Designing a nanobody against an Eggerthellaceae nucleotidyltransferase

The target is a nucleotidyltransferase from Eggerthellaceae, possibly a single domain of it: MESFEGDGVLDRKTIEYFTVSLAKKYGAKKVSLFGSYARNEATADSDIDILLDKGEIRGMGVLDFQEELASKLGKKVDVVTTVGASERFLKKIERDEVVLYEAS

The starting binder is a nanobody (VHH) of 116 residues: QVQLQESGGGLVQPGGSLRLSCAASGDVSSIIIMGWYRQSPGKQRELVATIQSSGNTNHVYSVKGRFTISRENAKNAWYLQMNSLKPEDTGVYYCHAITRRLRESWGQGTQVTVSS

Predicted starting complex, target first:
């Protein structure tokens, strides 16, 4: 079990604050929440599912973003990039997707 | 702006207890997340626990069952009750607040040393 992982369910605003802060730091174009947290169905064991439009992020930057966000939130974070996702996957999550940050 | 002041740190033997307090002043009505972080020697600052505007808490696994975050809104304060302390809990503990405008505030830190 990851030492940073916690026992609670996070508020949407908590996830939003940290995600926006890191999205700006790393130069992401767009970051969205999907999965159980986006549907307000999360439990203590739920991962935080993030759809990431990388923007300026390069190389190991996606992994660094994922790990830093997880350590700040105290939850496991699973990042799916828009370039790595199939069209079918993106269509499937579209209904539940919550945009947290979009660069202007 | 929000200002934070910690108190309650000190030297304690393994198995002992301490209660950390954080008092907030300034624009306290804007605070949406209250928390505690710690920095152990040779490591980066890490989350210990948070309490969110809803009252929902999150305690990292390594302190679950031993540490409890709580708040006292009437005093603009939050606390970390630390029980069953271990040498690995040694470090500088920082209180932390996040406001609705995405601004962070940090205390100056209070030393906790768990040693026989």
């Amino acid at each position: 079990m990851e030492s940073f992982e916690g026992d609670g369910v996070l508020d949407r605003k908590t996830i939003e604050y940290f995600t926006v802060s890191l999205a700006k730091k790393y130069g992401a174009k767009k970051v969205s929440l999907f999965g159980s947290y986006a549907r307000n169905e999360a439990t203590a064991d739920s991962d935080i599912d993030i759809l990431l439009d990388k923007g300026e992020i390069r190389g190991m930057g996606v992994l660094d973003f994922q790990e830093e966000l997880a350590s700040k939130l105290g939850k496991k974070v699973d990042v799916v990039t828009t370039v790595g996702a199939s069209e079918r996957f993106l269509k499937k999550i579209e209904r539940d997707e919550v945009v947290l940050y979009e660069a202007s | 702006q929000v200002q934070l002041q910690e108190s309650g740190g000190g030297l304690v033997q393994p198995g002992g207890s301490l209660r950390l307090s954080c008092a907030a002043s300034g624009d306290v009505s804007s605070i949406i997340i209250m928390g505690w972080y710690r920095q152990s020697p040779g490591k980066q600052r890490e989350l210990v626990a948070t309490i969110q505007s809803s009252g929902n808490t999150n305690h990292v696994y390594s302190v679950k069952g031993r540490f409890t975050i709580s708040r006292e809104n009437a005093k603009n304060a939050w606390y970390l009750q630390m029980n069953s302390l271990k040498p690995e809990d040694t470090g500088v503990y920082y209180c932390h607040a996040i406001t609705r405008r995405l601004r962070e505030s940090w205390g100056q830190g209070t030393q906790v040393t768990v040693s026989s």

Residues are numbered sequentially along each chain, without an antibody numbering scheme. The site combines the target's N-terminal loop, M1 to D11, with a helical face bearing T14, Y17, F18 and V20, and the stretch around L73. At the start, the binder's CDR2 and nearby framework follow the loop, while CDR1 and CDR3 meet the helix. All structures and effects on binding here are computed, not measured, and may be mistaken.

Each candidate carries a swap in the binder and is compared with the best design so far.

1. N56→T is strongly disfavored by the calculation. In CDR2, N56 hydrogen-bonds to target D11, whereas the threonine candidate has no reliable placement on the target. Threonine can also donate a hydrogen bond, but it is shorter and branches near the backbone, so it may be unable to reach the same partner. N56 stays.

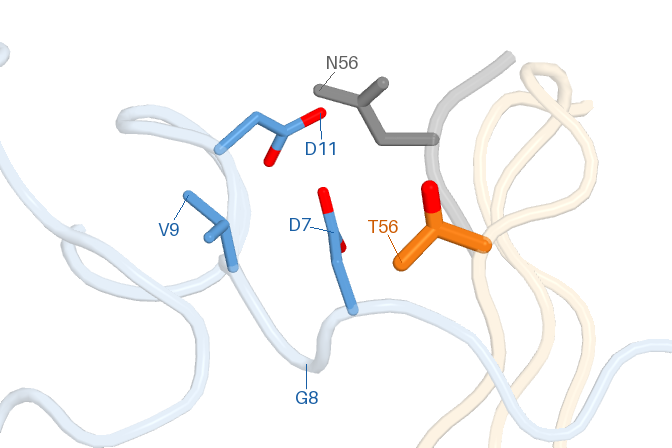
N56→T near target D7, G8, V9 and D11, with the old side chain gray, the new one orange and target residues blue, as in all the close-ups. Only one of the repeated predictions is pictured each time, with dashes for its possible hydrogen bonds; the description keeps to bonds found in a majority of the models.

2. I98→F ranks worse. The CDR3 isoleucine rests against target Y17 and F18, and with phenylalanine the model cannot settle on a binding arrangement. An aromatic ring might seem a natural partner for these residues, but it probably needs more room than this spot offers. Isoleucine is kept.

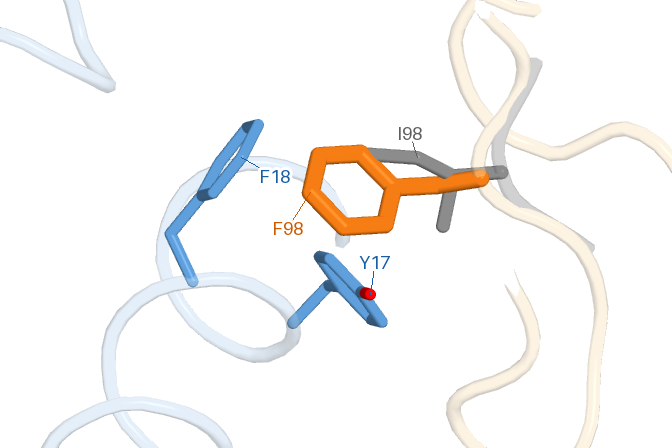
I98→F beside target Y17 and F18, with the variant overlaid on the earlier design's pose.

3. Q52→R is predicted to impair binding severely. This CDR2 glutamine hydrogen-bonds to the target backbone at V9 and D11 and to T14, while lying against L10 and D11. The arginine candidate yields no trustworthy complex. Arginine is longer and cannot accept hydrogen bonds as an amide does, which may outweigh any attraction to the acidic target D11.

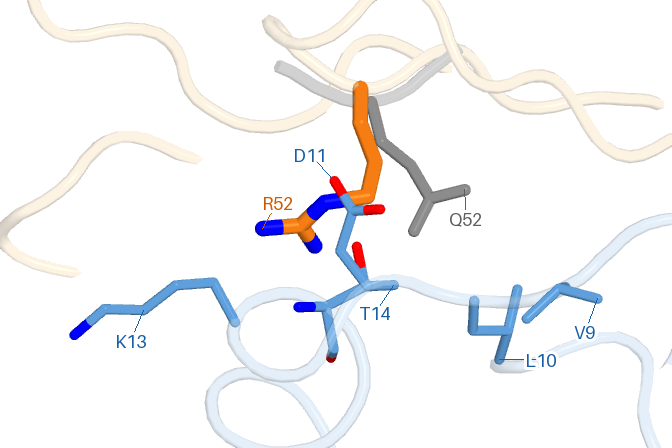
Q52→R among target V9, L10, D11, K13 and T14, superimposed on the earlier design's pose.

4. I33→V makes the nanobody much more likely to bind, by the model. Both side chains at this CDR1 position touch target T14, and binder R100 now also meets target Y17. Trimming a methyl group may let the binder sit more comfortably against the helix, though the contacts only partly explain so large a gain. This candidate becomes the best design so far.

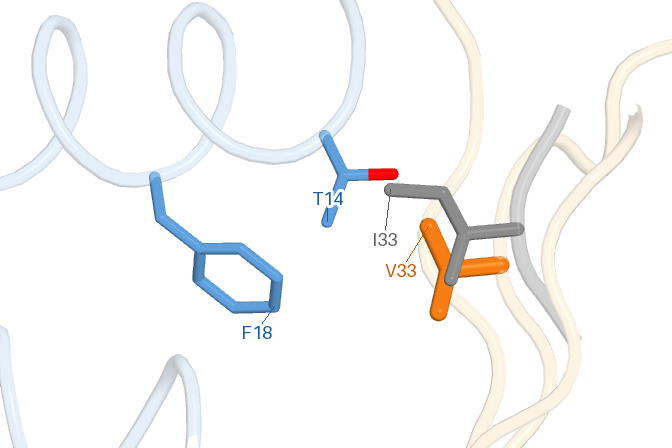
I33→V beside target T14 and F18.

5. N56→T, now tried with V33 in place, again ranks far worse. Asparagine still hydrogen-bonds to target D11 in the parent design, and threonine again leaves the binder's position uncertain. The change in CDR1 evidently does not compensate, and the swap is dropped.

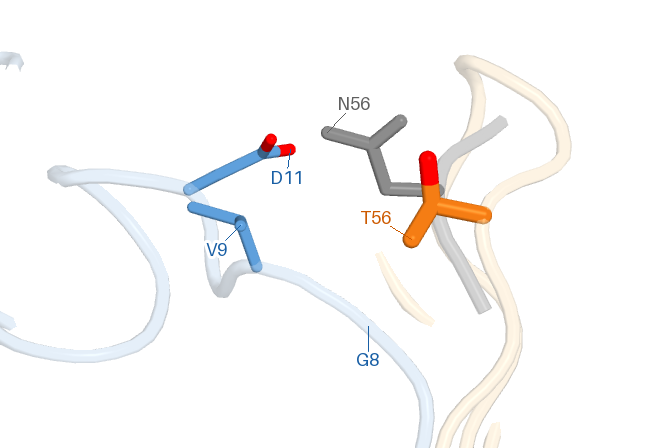
N56→T near target G8, V9 and D11.

6. The calculation favors V33→P. Valine touches only target T14, whereas proline also reaches Y17 and F18. Elsewhere, binder Y37 gains a hydrogen bond to the backbone of target K72, and binder H96 settles against target F18. Proline's compact, nonpolar ring plausibly fits the helical face while stiffening CDR1. P33 is carried forward.

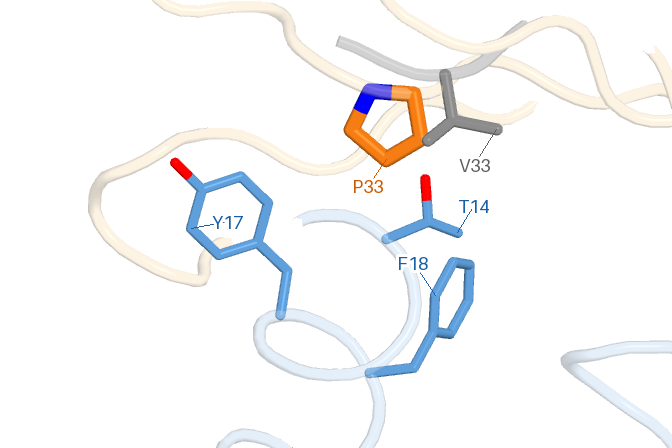
V33→P against target T14, Y17 and F18.

7. With I32→P, predicted binding falls sharply. In the best design so far, I32 of CDR1 leans on target Y17, but the proline candidate has no dependable pose. A proline directly before P33 may force an unsuitable loop shape, besides removing the isoleucine's hydrophobic surface. What suits one position need not suit its neighbor, and I32 remains.

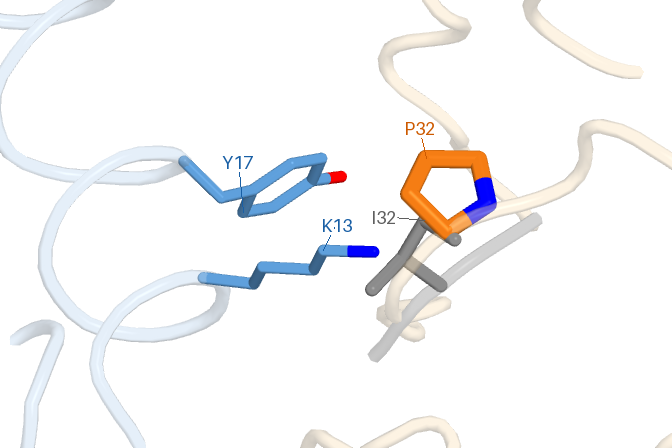
I32→P near target K13 and Y17.

8. R100→E is predicted to improve binding. The CDR3 arginine lies against target Y17, while the glutamate makes no lasting contact with the target. The contacts therefore do not explain the gain. Reversing the charge could alter the loop's shape or its longer-range electrostatics, but that is conjecture. The best design so far now carries P33 + E100.

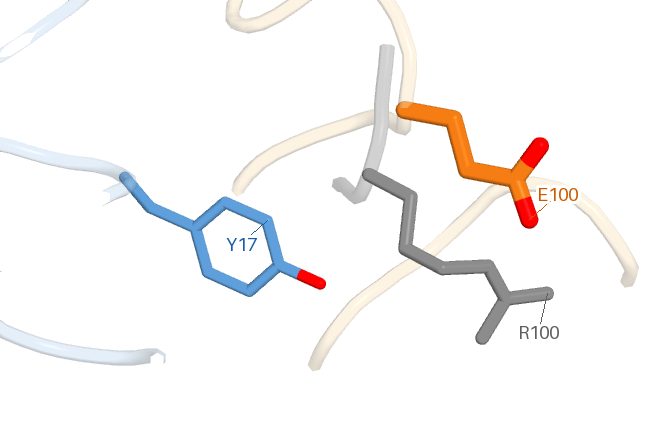
R100→E near target Y17.

9. M34→V ranks about the same. Neither side chain at this CDR1 position has a persistent contact with the target. Residues here usually point into the nanobody's core, which may be why one hydrophobic group can replace another with little effect. With no advantage to the swap, methionine stays.

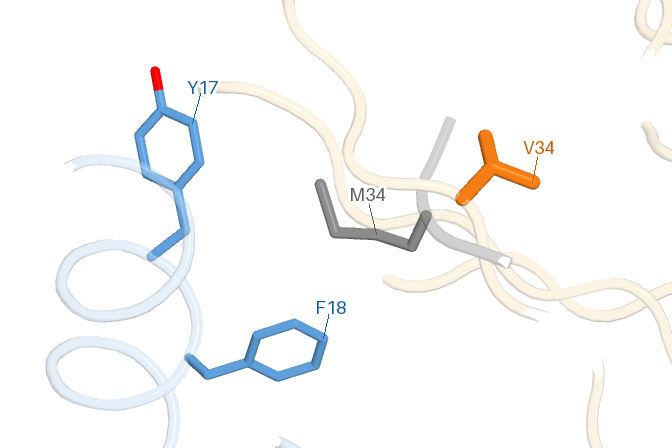
M34→V, with target Y17 and F18 drawn.

10. Q52→N is heavily disfavored by the calculation. Glutamine hydrogen-bonds to target T14 and the backbone of V9 and D11, and fits against L10, D11 and T14. Asparagine keeps the amide but is a methylene shorter, and no convincing complex emerges. Together with the arginine result, this suggests that the position needs both glutamine's chemistry and its reach.

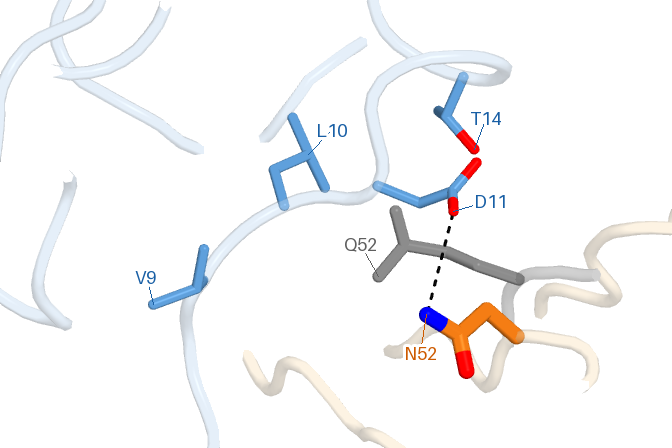
Q52→N among target V9, L10, D11 and T14.

11. The N56→Q candidate is far less likely to bind, by the model. The hydrogen bond to target D11 gives way to a glancing contact with V9. Binder Q52 loses its bond to target T14, Y37 its bond to the target K72 backbone, and I32 its contact with target Y17. In CDR3, L102 gains contact with target E16, and E104 touches and hydrogen-bonds to target Y17, without making up the loss. The longer amide seems to shift the whole interface, and it is not kept.

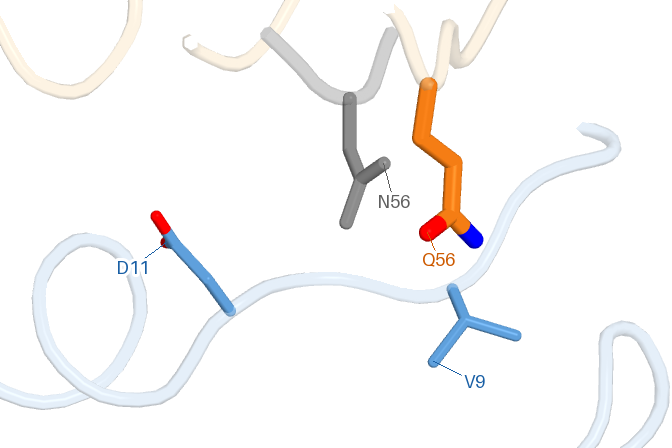
N56→Q beside target V9 and D11.

12. H59→D ranks much worse. This CDR2 residue uses its backbone to hydrogen-bond with target D7, including a backbone-to-backbone link, and the aspartate candidate cannot be placed with confidence. Although aspartate has the same backbone atoms, it would bring a negative charge close to the acidic target D7. Repulsion is a plausible cause, and histidine is retained.

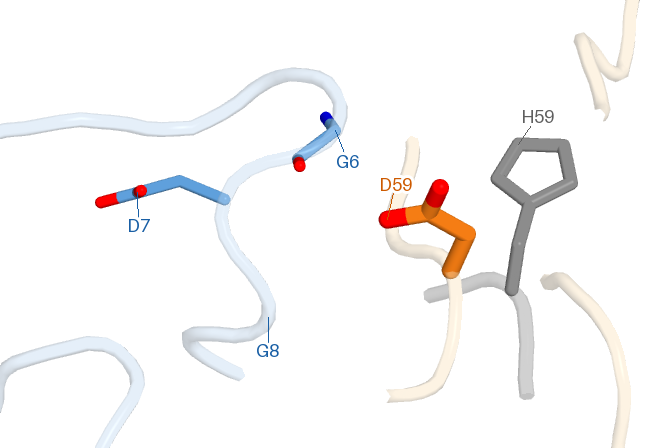
H59→D alongside target G6, D7 and G8.

13. N58→S brings a large predicted loss of binding. In CDR2, N58 nestles against target G6, G8 and L10 and hydrogen-bonds to the backbone of D7, G8 and L73. With serine, the model finds no well-defined complex. The small side chain probably leaves too much of this space between target loops empty, so N58 stays.

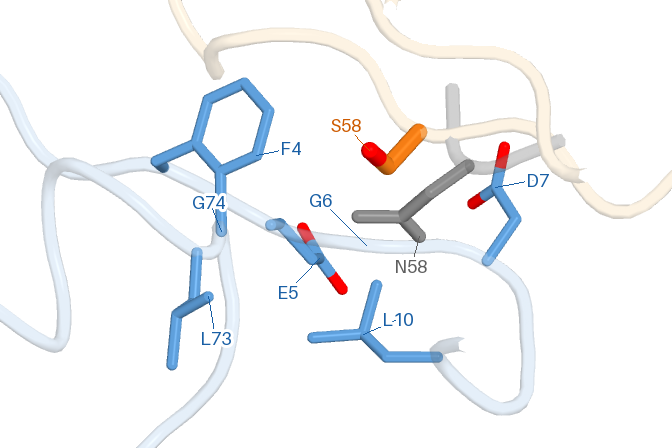
N58→S among target F4, E5, G6, D7, L10, L73 and G74.

14. The calculation strongly disfavors N58→F. The ring keeps contact with target G6, G8 and L10 and adds G74 and K75, but asparagine's hydrogen bonds disappear. Binder Q52 also loses its bond to the target V9 backbone and its packing on T14, while binder N56 lets go of target D11. The bulky ring appears to gain its contacts by dislodging its neighbors, and the swap is set aside.

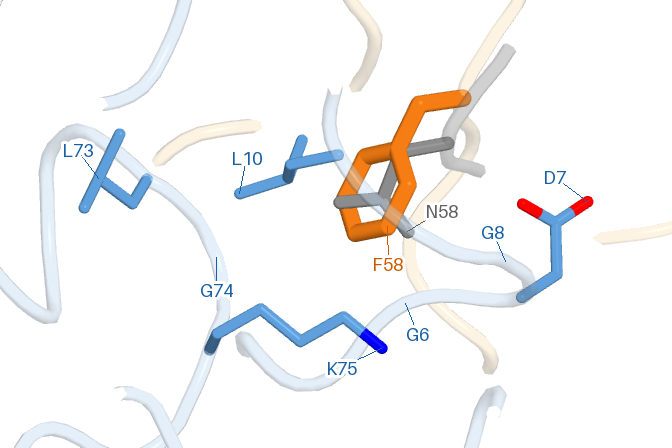
N58→F among target G6, D7, G8, L10, L73, G74 and K75.

15. N56→S is predicted to impair binding. Serine only grazes target V9 and lacks asparagine's bond to D11. Binder S54 loses its backbone bond to target D11, and the packing of Q52 on target T14 and V60 on target F4 also goes. With shorter and longer polar replacements all ranking lower, asparagine seems to have the geometry this position needs.

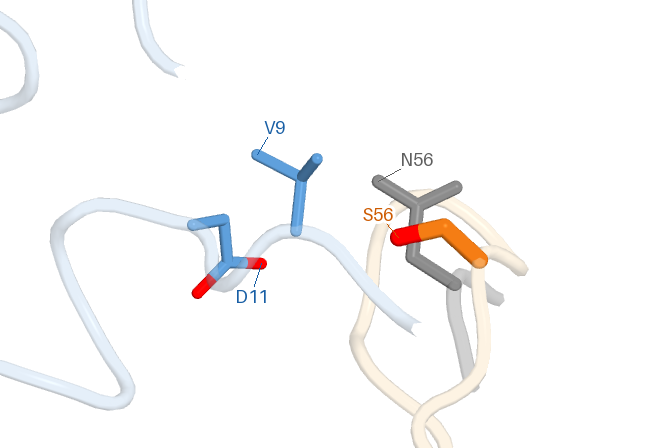
N56→S beside target V9 and D11.

16. S54→G leaves the nanobody much less likely to bind, by the model. The CDR2 serine hydrogen-bonds to target D11 through both its backbone and its side chain, whereas the glycine candidate has no reliable pose. Glycine removes the hydroxyl and makes the loop more flexible, and either change could loosen the hold on that aspartate. Serine is kept.

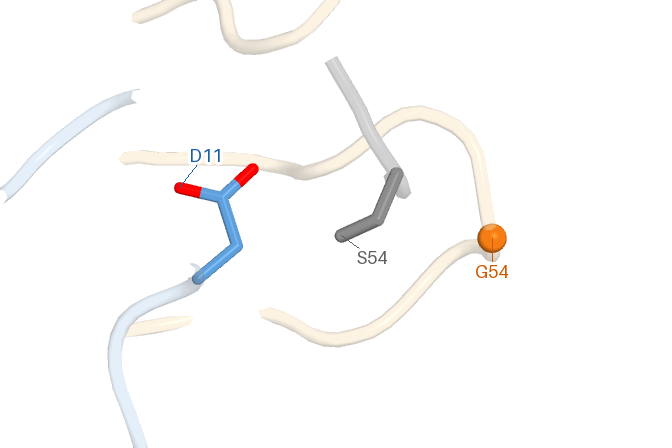
S54→G next to target D11.

17. H96→R ranks far worse. At the base of CDR3, histidine rests against target F18, and with arginine the binder's placement becomes uncertain. A long, charged chain may fit poorly where a compact ring sits, and its positive charge could be unwelcome near target K72. The swap is not adopted.

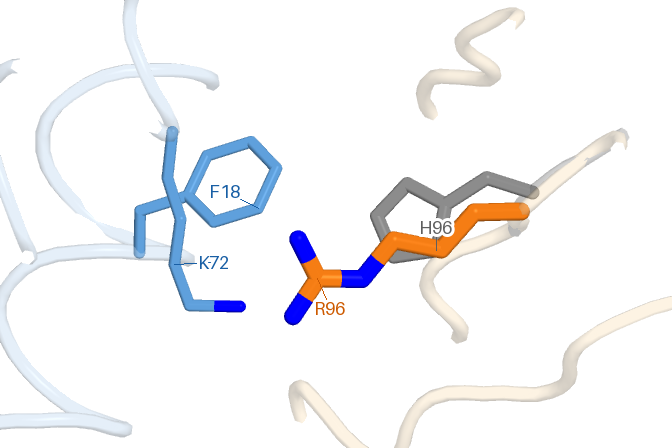
H96→R near target F18 and K72, with the variant overlaid on the earlier design's pose.

18. H96→V is disfavored by the calculation. Valine does not maintain histidine's contact with target F18. Binder Y37 loses its bond to the target K72 backbone, although binder N58 gains one to the backbone of target G74. Valine is probably too short, and the two swaps at this position suggest that histidine's size and flat shape matter. H96 remains.

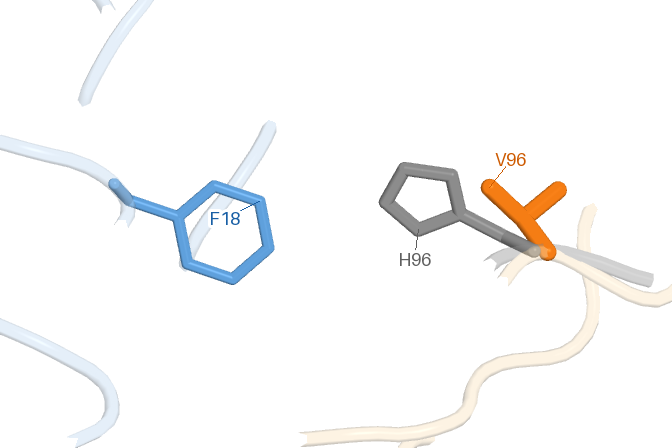
H96→V near target F18.

19. N58→L leaves predicted binding essentially unchanged. Leucine touches target G6, L10, G74 and K75, but gives up the G8 contact and asparagine's hydrogen bonds. Binder Y37 loses its bond to the target K72 backbone, H59 a backbone bond to target D7, and V60 its contact with target F4. Leucine is closer to asparagine in size and shape than serine or phenylalanine is, which suggests that a good nonpolar fit can offset lost hydrogen bonds here. It offers no gain, so N58 stays.

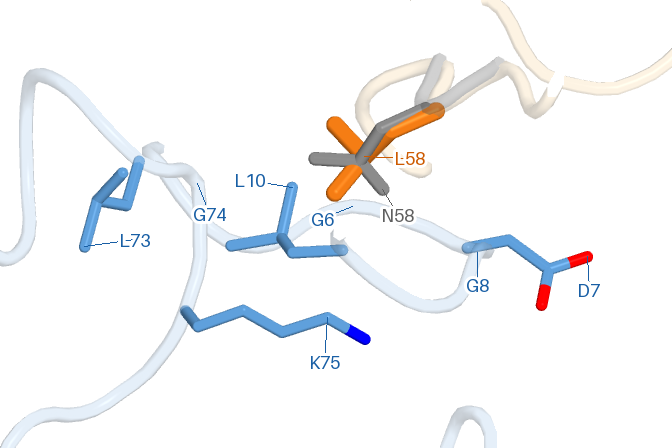
N58→L among target G6, D7, G8, L10, L73, G74 and K75.

The best design overall comes from candidate 8 and carries I33→P + R100→E, with the proline reached by way of valine. It ranks far better than the start, and its interface is predicted with confidence.

Its sequence is: QVQLQESGGGLVQPGGSLRLSCAASGDVSSIIPMGWYRQSPGKQRELVATIQSSGNTNHVYSVKGRFTISRENAKNAWYLQMNSLKPEDTGVYYCHAITERLRESWGQGTQVTVSS

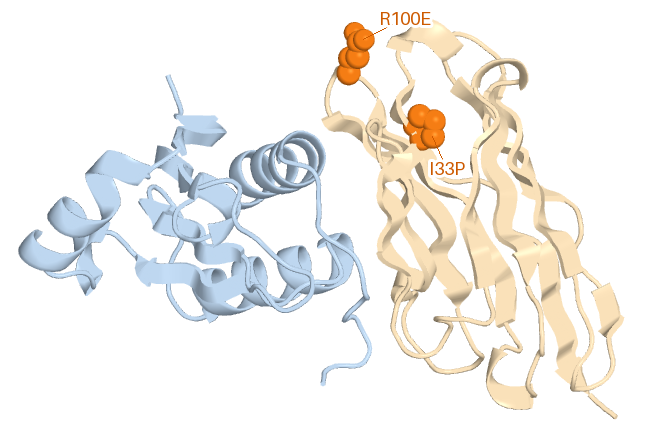
The final complex, with the target pale blue, the binder pale orange and the side chains that differ from the start as orange spheres.

On the target's N-terminal loop, the predictions favor closely fitted polar groups from CDR2. Binder Q52, S54 and N56 converge on target D11, calling for a long amide, a small hydroxyl and a short amide, respectively. Position 58 needs a medium-sized side chain, either asparagine or leucine. Binder H59 and Y61 pair with the target backbone at D7 and E5, while V60 covers target F4 and K64 forms a salt bridge with target D7. The last three binder positions named were never varied, so their preferences are untested.

On the helical face, the predictions favor a compact residue at binder position 33, with proline ahead of valine and valine ahead of isoleucine. They keep I32 against target Y17, and H96 and I98 against target F18. Binder L102 adds packing on target Y17 and V20, while Y37 and E104 engage target K72. Glutamate is preferred to arginine at binder position 100, for reasons the contacts leave open.

The changes to avoid, by these predictions, are altering the reach of the side chains around target D11, placing an acid at binder position 59, putting proline at 32, overfilling or underfilling 58 and 96, and adding bulk at 98.